# Nanobody substitutions against an Immunity protein 35 domain-containing protein

The nanobody covered a surface of strands and loops on its target, an Immunity protein 35 domain-containing protein. Much of that surface was acidic, with a patch of aromatic and aliphatic side chains alongside.

Target sequence: MGAQYYGADSENGDRIDDPSEDALFMMISDLNSSDNTFVVVQPDEDAPLWFASVAVLDEGGYEIVRRDTTRNEHEVTTATSISDIARDLTIWMAARDFPGRPTRQVSEF

Starting nanobody: QLQLVESGGGLVQAGGSMRLSCAASRNINSAKVGWHRQAPGKQRELVAKIFRDRIDYADSVKGRFTISRDNTKNTVYLQMNSLKVEDTAVYYCAAKLLPFEPLYWGQGTQVTVSS

Predicted starting complex, target first:
């Protein structure tokens, strides 16, 4: 399989390119409800066609958003197990389309 | 909600330098951030943008302008050197926190380059 071209960024600015499941676990573990409330995974492109995010909920647990415009996917779920979230995200990201696929450029700025 | 405030604009002679600042109301270290400008009678145009370690410039400003960020201050800068009269415009800061969200815009700061 070709090289990965996406990365994970947390609200506080931590970044991991090509994140492993263990890296995602660690980034999600670092979330809190005050100053580092979400992590986002997206392609390294100006106008990405997909992304996922994990945000900590005030009441406990996490909200997971997964959106892929090429497949009309937009799913919002909740979960409490960081290990399950990291595993499920890793599987989900492996099914995304990556470099070499034509990208429709939309005005972002 | 994200608020952006530009500062640092003003009057400068051609050949001079000026640094613009864009202060954000929250952490923007993971954001896509850009500077746009709009000269009188023209459409707003992207000048420079920064996302992660990727930086891009409009051809008209390459080698003269530098975008940077200070992650400890939630601030993005535009250093403008070798200014020309045609750089006269209102300069706007814009940011996007997540894909598919609307852009946030500042109110703009006027830069006037006199010959």
């Amino acid at each position: 399989m070709g090289a990965q071209y996406y990365g994970a960024d947390s609200e506080n600015g931590d970044r991991i390119d090509d994140p492993s499941e263990d890296a995602l676990f660690m980034m999600i573990s670092d979330l809190n409800s005050s100053d580092n409330t979400f992590v986002v995974v997206q392609p390294d492109e100006d106008a990405p066609l997909w992304f996922a995010s994990v945000a900590v909920l005030d009441e406990g647990g996490y909200e997971i958003v997964r959106r892929d415009t090429t497949r009309n996917e937009h799913e919002v779920t909740t979960a409490t197990s960081i290990s399950d979230i990291a595993r499920d995200l890793t599987i989900w990201m492996a099914a995304r389309d990556f470099p070499g696929r034509p990208t429709r450029q939309v005005s972002e700025f | 909600q994200l608020q952006l405030v530009e500062s640092g604009g003003g009057l400068v002679q051609a050949g001079g330098s000026m640094r613009l600042s864009c202060a954000a109301s929250r952490n923007i270290n993971s954001a896509k951030v850009g500077w746009h400008r709009q000269a009188p009678g023209k459409q707003r145009e992207l000048v420079a943008k920064i996302f992660r370690d990727r930086i891009d410039y409009a051809d008209s400003v390459k080698g003269r302008f530098t975008i940077s960020r200070d992650n400890t201050k939630n601030t993005v800068y535009l250093q403008m050197n070798s200014l020309k009269v045609e750089d006269t415009a209102v300069y706007y800061c814009a940011a996007k926190l997540l894909p598919f969200e609307p852009l946030y815009w500042g109110q703009g700061t006027q830069v006037t380059v006199s010959s």

All structures were computed, and each effect reflects a prediction model's rating of the interface rather than a measurement. Numbering is sequential along each chain, not by an antibody scheme. Each candidate was built on and compared with the baseline, the best design up to that point.

## Candidate 1

Asn27His, Arg52Lys and Pro99Tyr together had a strongly negative predicted effect. In the baseline, binder Asn27 lay against target Glu11 and Asn12, binder Arg52 formed salt bridges with target Asp9 and Asp44, and binder Pro99 rested on target Gln42, Pro48 and Phe51. The variant could not be placed reliably, and no single substitution could be blamed.

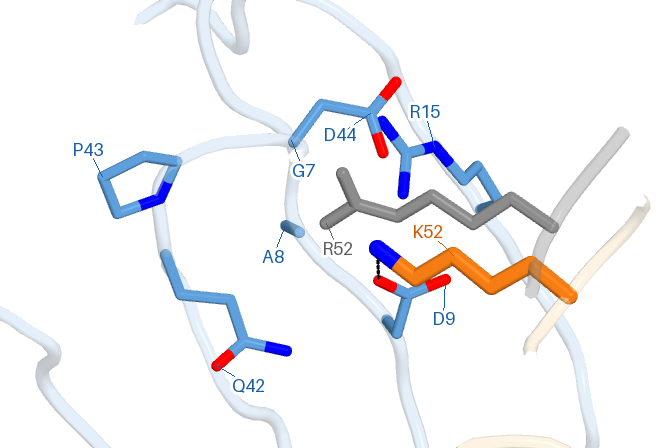
Arg52Lys near target Asp9, Arg15 and Asp44, with the old side chain gray, the new one orange and target residues blue. The close-ups each come from a single predicted structure, whose polar contacts are dashed; the text follows the consensus of the predictions, so the two can differ.

## Candidate 2

With Lys32Glu, Arg52His and Asp53Glu, the nanobody underperformed in silico. Its Glu32 brought a negative charge close to target Asp46, its His52 offered a hydrogen bond to target Asp9 in place of arginine's salt bridges, and its Glu53 lost the pairing with target Arg15. The shift toward negative charge probably suited this acidic surface poorly.

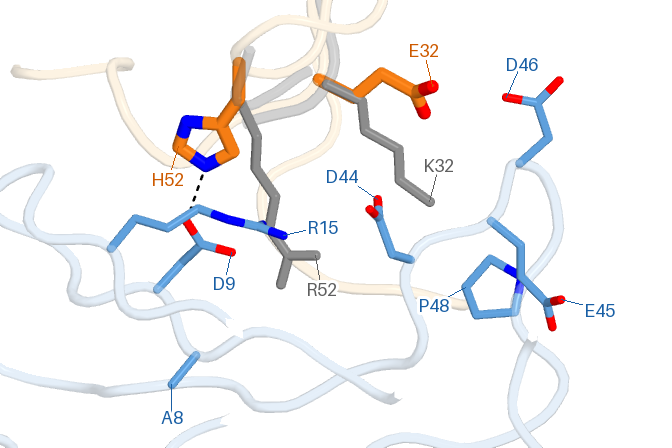
Arg52His and Lys32Glu with target Asp9, Arg15 and Asp46.

## Candidate 3

Arg52Leu was predicted to destabilize the complex severely. No dependable binding geometry emerged. Leucine has neither the charge to pair with target Asp9 and Asp44 nor side-chain hydrogen-bond donors, which suggested that this CDR2 arginine was an anchor.

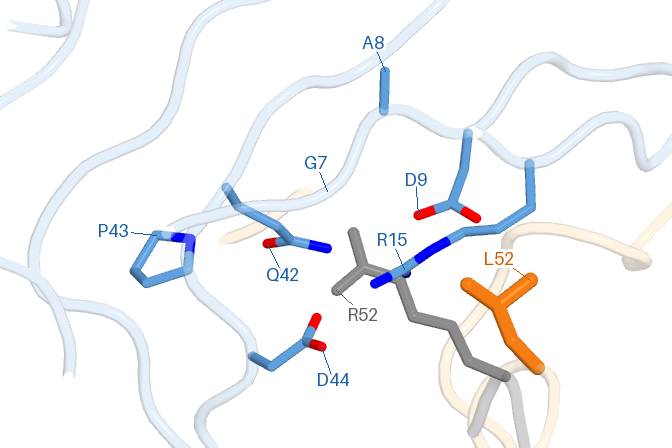
Arg52Leu with target Gly7, Asp9, Gln42 and Asp44.

## Candidate 4

Pro99Gln underperformed by a wide margin in silico. The nanobody's placement became uncertain. Proline had provided a compact ring against target Pro48 and Phe51 while restraining the CDR3 backbone, and a flexible, polar glutamine probably did neither.

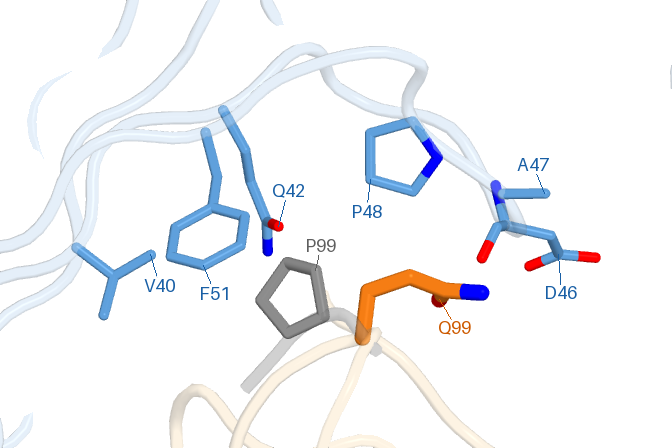
Pro99Gln near target Gln42, Pro48 and Phe51.

## Candidate 5

Phe51Trp was predicted to stabilize the complex and entered the baseline. The larger CDR2 ring kept its contact with target Gln42 and also reached Asp44, plausibly filling the interface better. Elsewhere, binder Ser30 gained a hydrogen bond to the backbone of target Ser10, while binder Arg52 lost its hold on target Gly7.

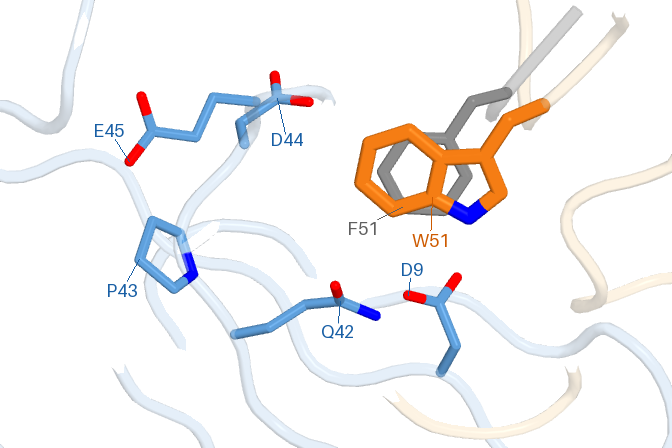
Phe51Trp beside target Gln42 and Asp44.

## Candidate 6

For Arg26Lys, Ser30Arg and Gly34Leu, the predicted effect was sharply negative. These CDR1 substitutions altered the residues that had formed a salt bridge with target Glu11, hydrogen-bonded to target Ser10 and grazed target Phe109, respectively. Added bulk may have crowded the interface, but without a trustworthy structure the cause remained open.

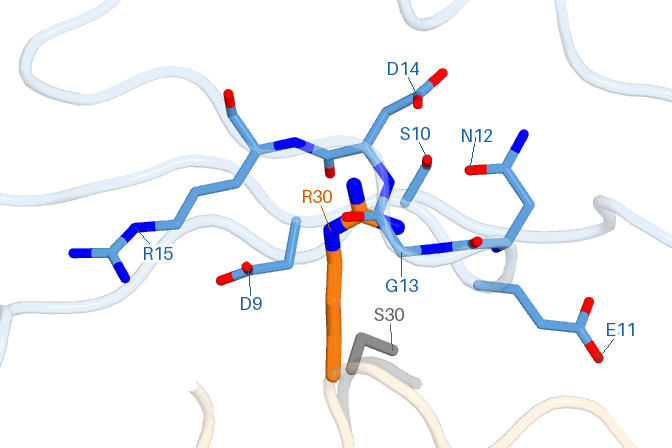
Ser30Arg, laid onto the earlier design's pose, near target Asp9, Ser10 and Arg15.

## Candidate 7

Trp51Lys greatly underperformed the baseline in silico. The model found no convincing arrangement for the complex. Despite the nearby acids, a positive charge apparently could not replace a broad aromatic face against target Gln42 and Asp44.

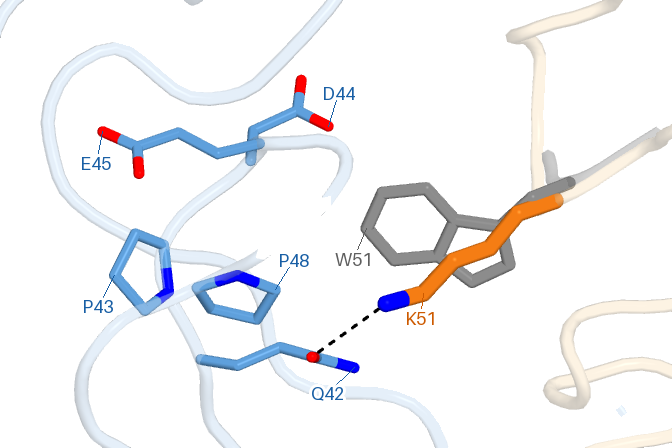
Trp51Lys beside target Gln42, Asp44 and Glu45.

## Candidate 8

Gly34Phe was roughly neutral in silico and was not kept. Glycine had only brushed target Phe109, and the new ring found no consistent partner. Binder Lys32 and Leu103 lost contact with target Phe109, while binder Arg54 gained a salt bridge to target Asp46, so gains and losses may have cancelled.

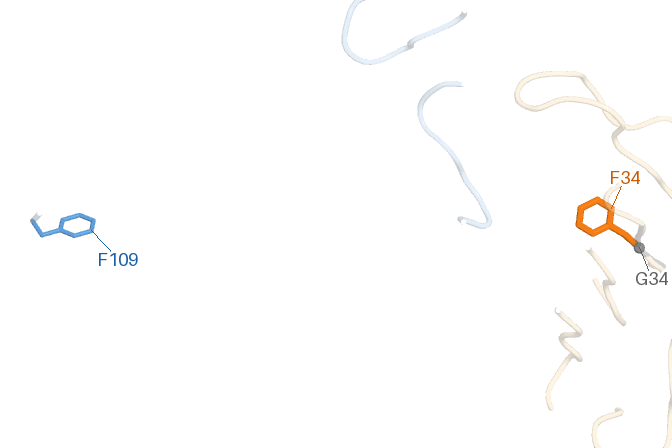
Gly34Phe with target Phe109.

## Candidate 9

The predicted effect of Pro99Val was strongly negative. As with glutamine, the binding mode was unresolved. Valine is small and nonpolar, so hydrophobicity alone seemed insufficient beside target Pro48 and Phe51; proline's shape or backbone constraint probably mattered.

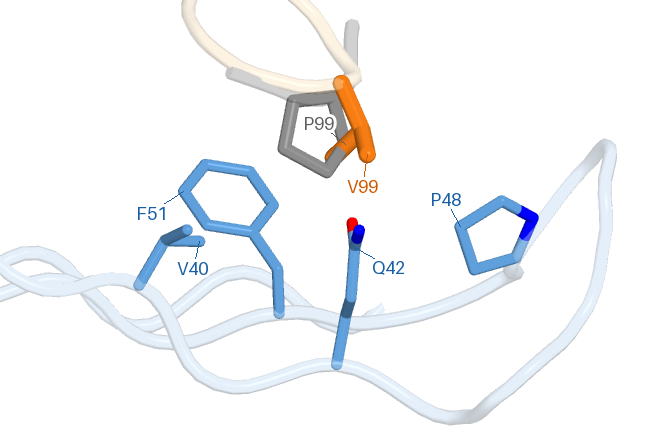
Pro99Val near target Val40, Pro48 and Phe51.

## Candidate 10

Arg26Asn, Arg54Tyr and Leu103Trp were together predicted to destabilize the complex markedly. The arginines' salt bridges to target Glu11 and Asp44 disappeared, although binder Tyr54 still touched and hydrogen-bonded to the latter. Binder Trp103 did not retain leucine's contact with target Phe109. Any of these losses could have contributed.

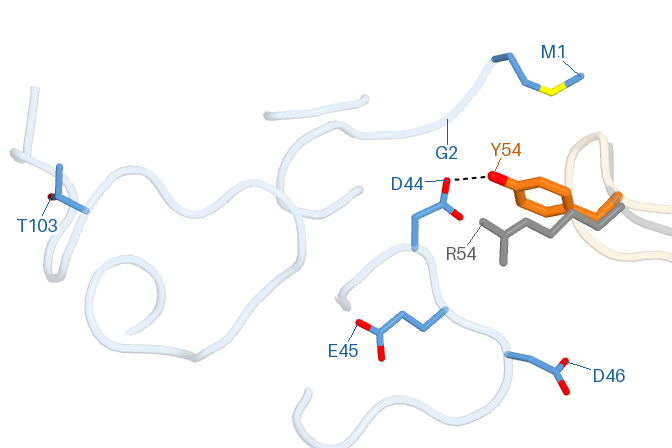
Arg54Tyr near target Asp44, Glu45 and Asp46.

## Candidate 11

The combination of Ser30Asn, Phe100Gly and Leu103Asp outperformed the baseline in silico, and all three were carried forward. Where serine had bonded to the backbone of target Ser10, binder Asn30 also reached the backbone of target Gly13 and Asp14 and hydrogen-bonded to target Arg15. Binder Gly100 gave up broad packing around target Phe51 and Arg67, while binder Asp103 stayed against target Phe109. The amide's wider network was a plausible source of the gain, though it was not tested alone.

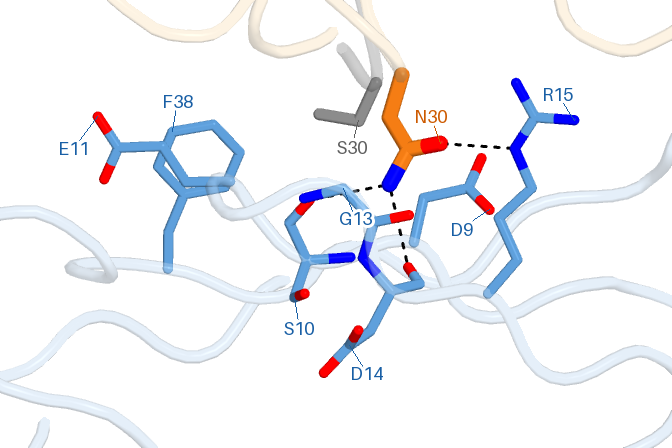
Ser30Asn with target Ser10, Gly13, Asp14 and Arg15.

## Candidate 12

Lys96Gly had a large negative predicted effect. It removed the lysine's packing against target Phe109, and neighboring contacts rearranged: binder Leu98 left target Phe38, and binder Pro99 left target Val40. Glycine may have loosened CDR3 more than new hydrogen bonds to target Gln42 could offset.

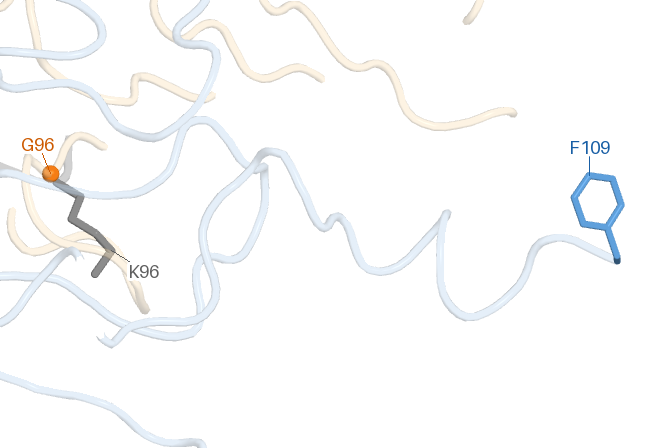
Lys96Gly with target Phe109.

## Candidate 13

Ala94Lys underperformed in silico. Lysine kept alanine's contact with target Phe109 and added a hydrogen bond to its backbone, but binder Lys96 and Asp103 lost their packing there. The longer side chain appeared to displace its neighbors.

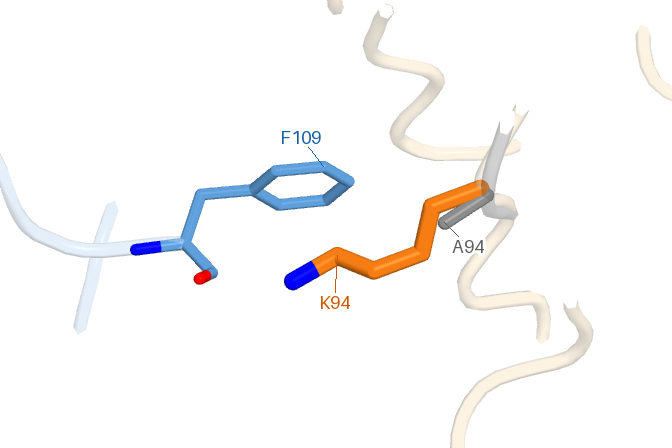
Ala94Lys beside target Phe109.

## Candidate 14

Lys32Arg had a positive predicted effect and joined the baseline. Lysine had made only glancing contacts, whereas arginine hydrogen-bonded to target Gln42 and to the backbone of target Glu45 and Asp46. Its longer reach and multiple donors likely suited this loop, outweighing losses such as the salt bridge from binder Arg52 to target Asp17.

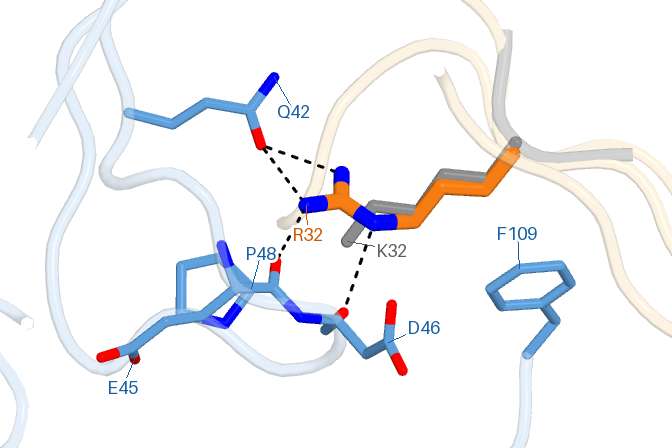
Lys32Arg with target Gln42, Glu45 and Asp46.

## Candidate 15

With Trp51Tyr, Lys96Leu and Gly100Val, the complex was predicted to be far less stable. Binder Tyr51 traded tryptophan's packing for hydrogen bonds to target Asp9 and Gln42, and binder Val100 met target Phe51. Neither lysine nor leucine at binder position 96 now touched the target consistently, so any effect there was probably indirect. The lost tryptophan surface was one possible cause.

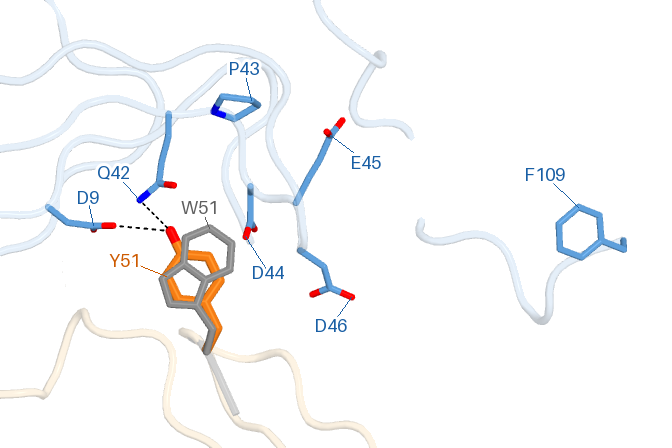
Trp51Tyr near target Asp9, Gln42 and Asp44.

## Candidate 16

Gly100Phe left predicted stability about unchanged, and the baseline kept glycine. The restored ring lay across target Pro48 through Phe51, Arg67 and Thr69, a patch that glycine scarcely reached, while binder Pro99 lost target Val40. The contacts did not explain why so much added packing brought no benefit.

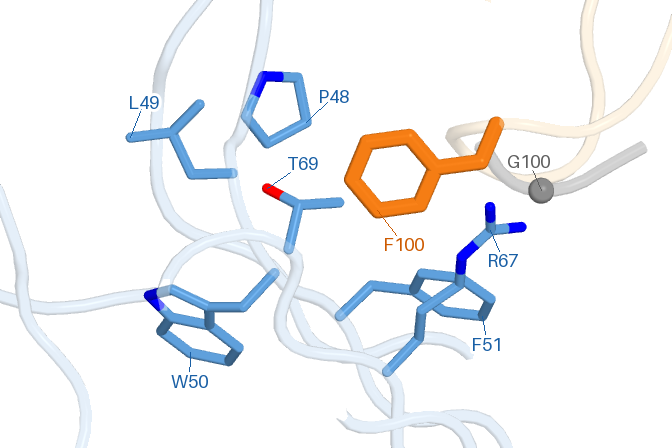
Gly100Phe with target Trp50, Phe51, Arg67 and Thr69.

## Candidate 17

Asn30Tyr, Arg32Thr and Ile50Val together underperformed heavily in silico. The nanobody shifted, bringing its Tyr30 onto target Phe38 and Val40 and its Thr32 onto target Phe109. Both positions lost their earlier hydrogen bonds to the target backbone, and binder Arg26 parted from target Glu11. Binder position 50 had no regular contact before or after, making disruption of CDR1 the likelier, though unproven, explanation.

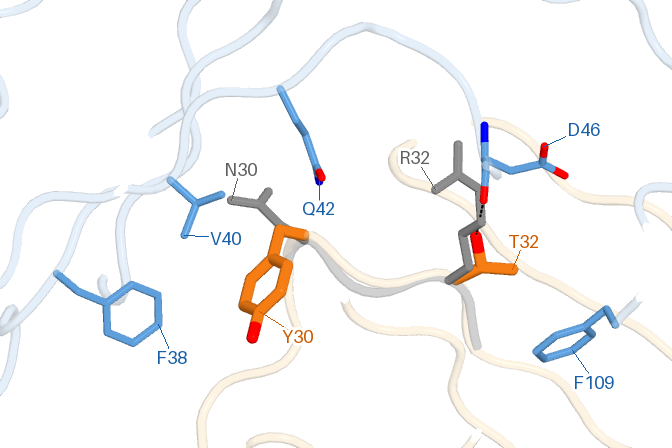
Asn30Tyr and Arg32Thr, with the old binder laid onto the new pose, near target Phe38, Val40, Gln42 and Phe109.

## Candidate 18

Arg54Ile made little predicted difference and was not adopted. Isoleucine gave up the salt bridge and backbone hydrogen bond to target Asp44 and leaned on target Asp46 instead. Binder Arg32 gained a salt bridge to that aspartate, possibly compensating.

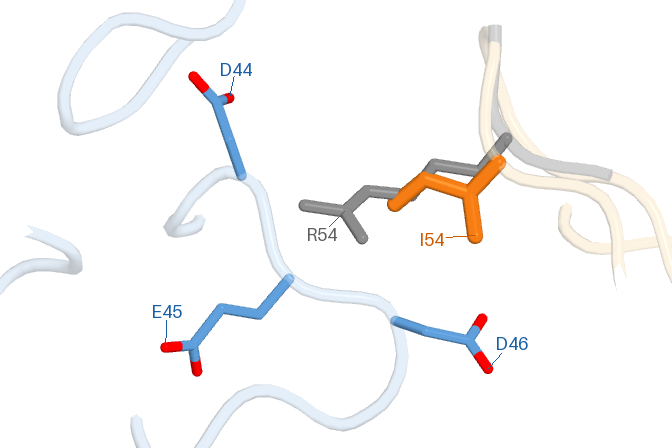
Arg54Ile near target Asp44, Glu45 and Asp46.

## The best design and what the predictions favored

Candidate 14 was the best overall, carrying Ser30Asn, Lys32Arg, Phe51Trp, Phe100Gly and Leu103Asp. It far outperformed the starting nanobody in silico, and its interface was predicted with confidence.

Final sequence: QLQLVESGGGLVQAGGSMRLSCAASRNINNARVGWHRQAPGKQRELVAKIWRDRIDYADSVKGRFTISRDNTKNTVYLQMNSLKVEDTAVYYCAAKLLPGEPDYWGQGTQVTVSS

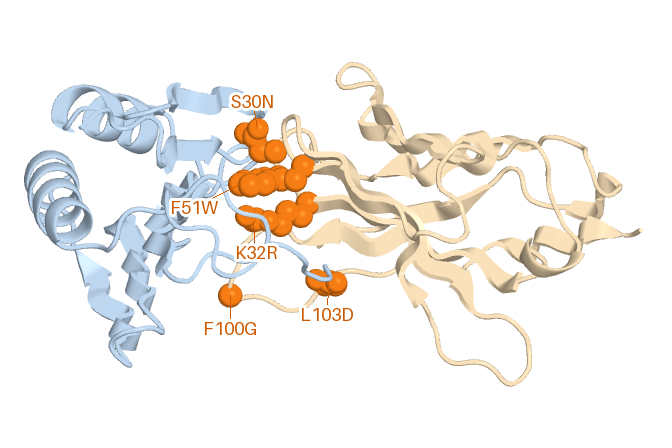
The final complex, with the target pale blue, the binder pale orange and side chains that differ from the start as orange spheres.

On the acidic part of the target, the predictions favored well-placed hydrogen-bond donors: binder Arg52 between target Asp9 and Asp44, and binder Arg32 against the backbone of target Glu45 and Asp46. Binder Asn30 along the target backbone and binder Arg26 at target Glu11 fitted this pattern, although neither was tested alone. Binder position 51 did best with tryptophan's broad ring.

On the nonpolar patch around target Phe38, Val40, Pro48 and Phe51, the favored design used Pro99 alongside Leu97 and Leu98, which were never varied. Binder position 100 accepted either glycine or phenylalanine, and position 54 tolerated isoleucine, so extensive contacts did not always mark an essential residue.

The predictions argued against replacing binder Arg52 or Pro99, placing lysine at binder positions 51 or 94, reducing binder Lys96 to glycine and, more tentatively, adding negative charge opposite the target's acidic loop.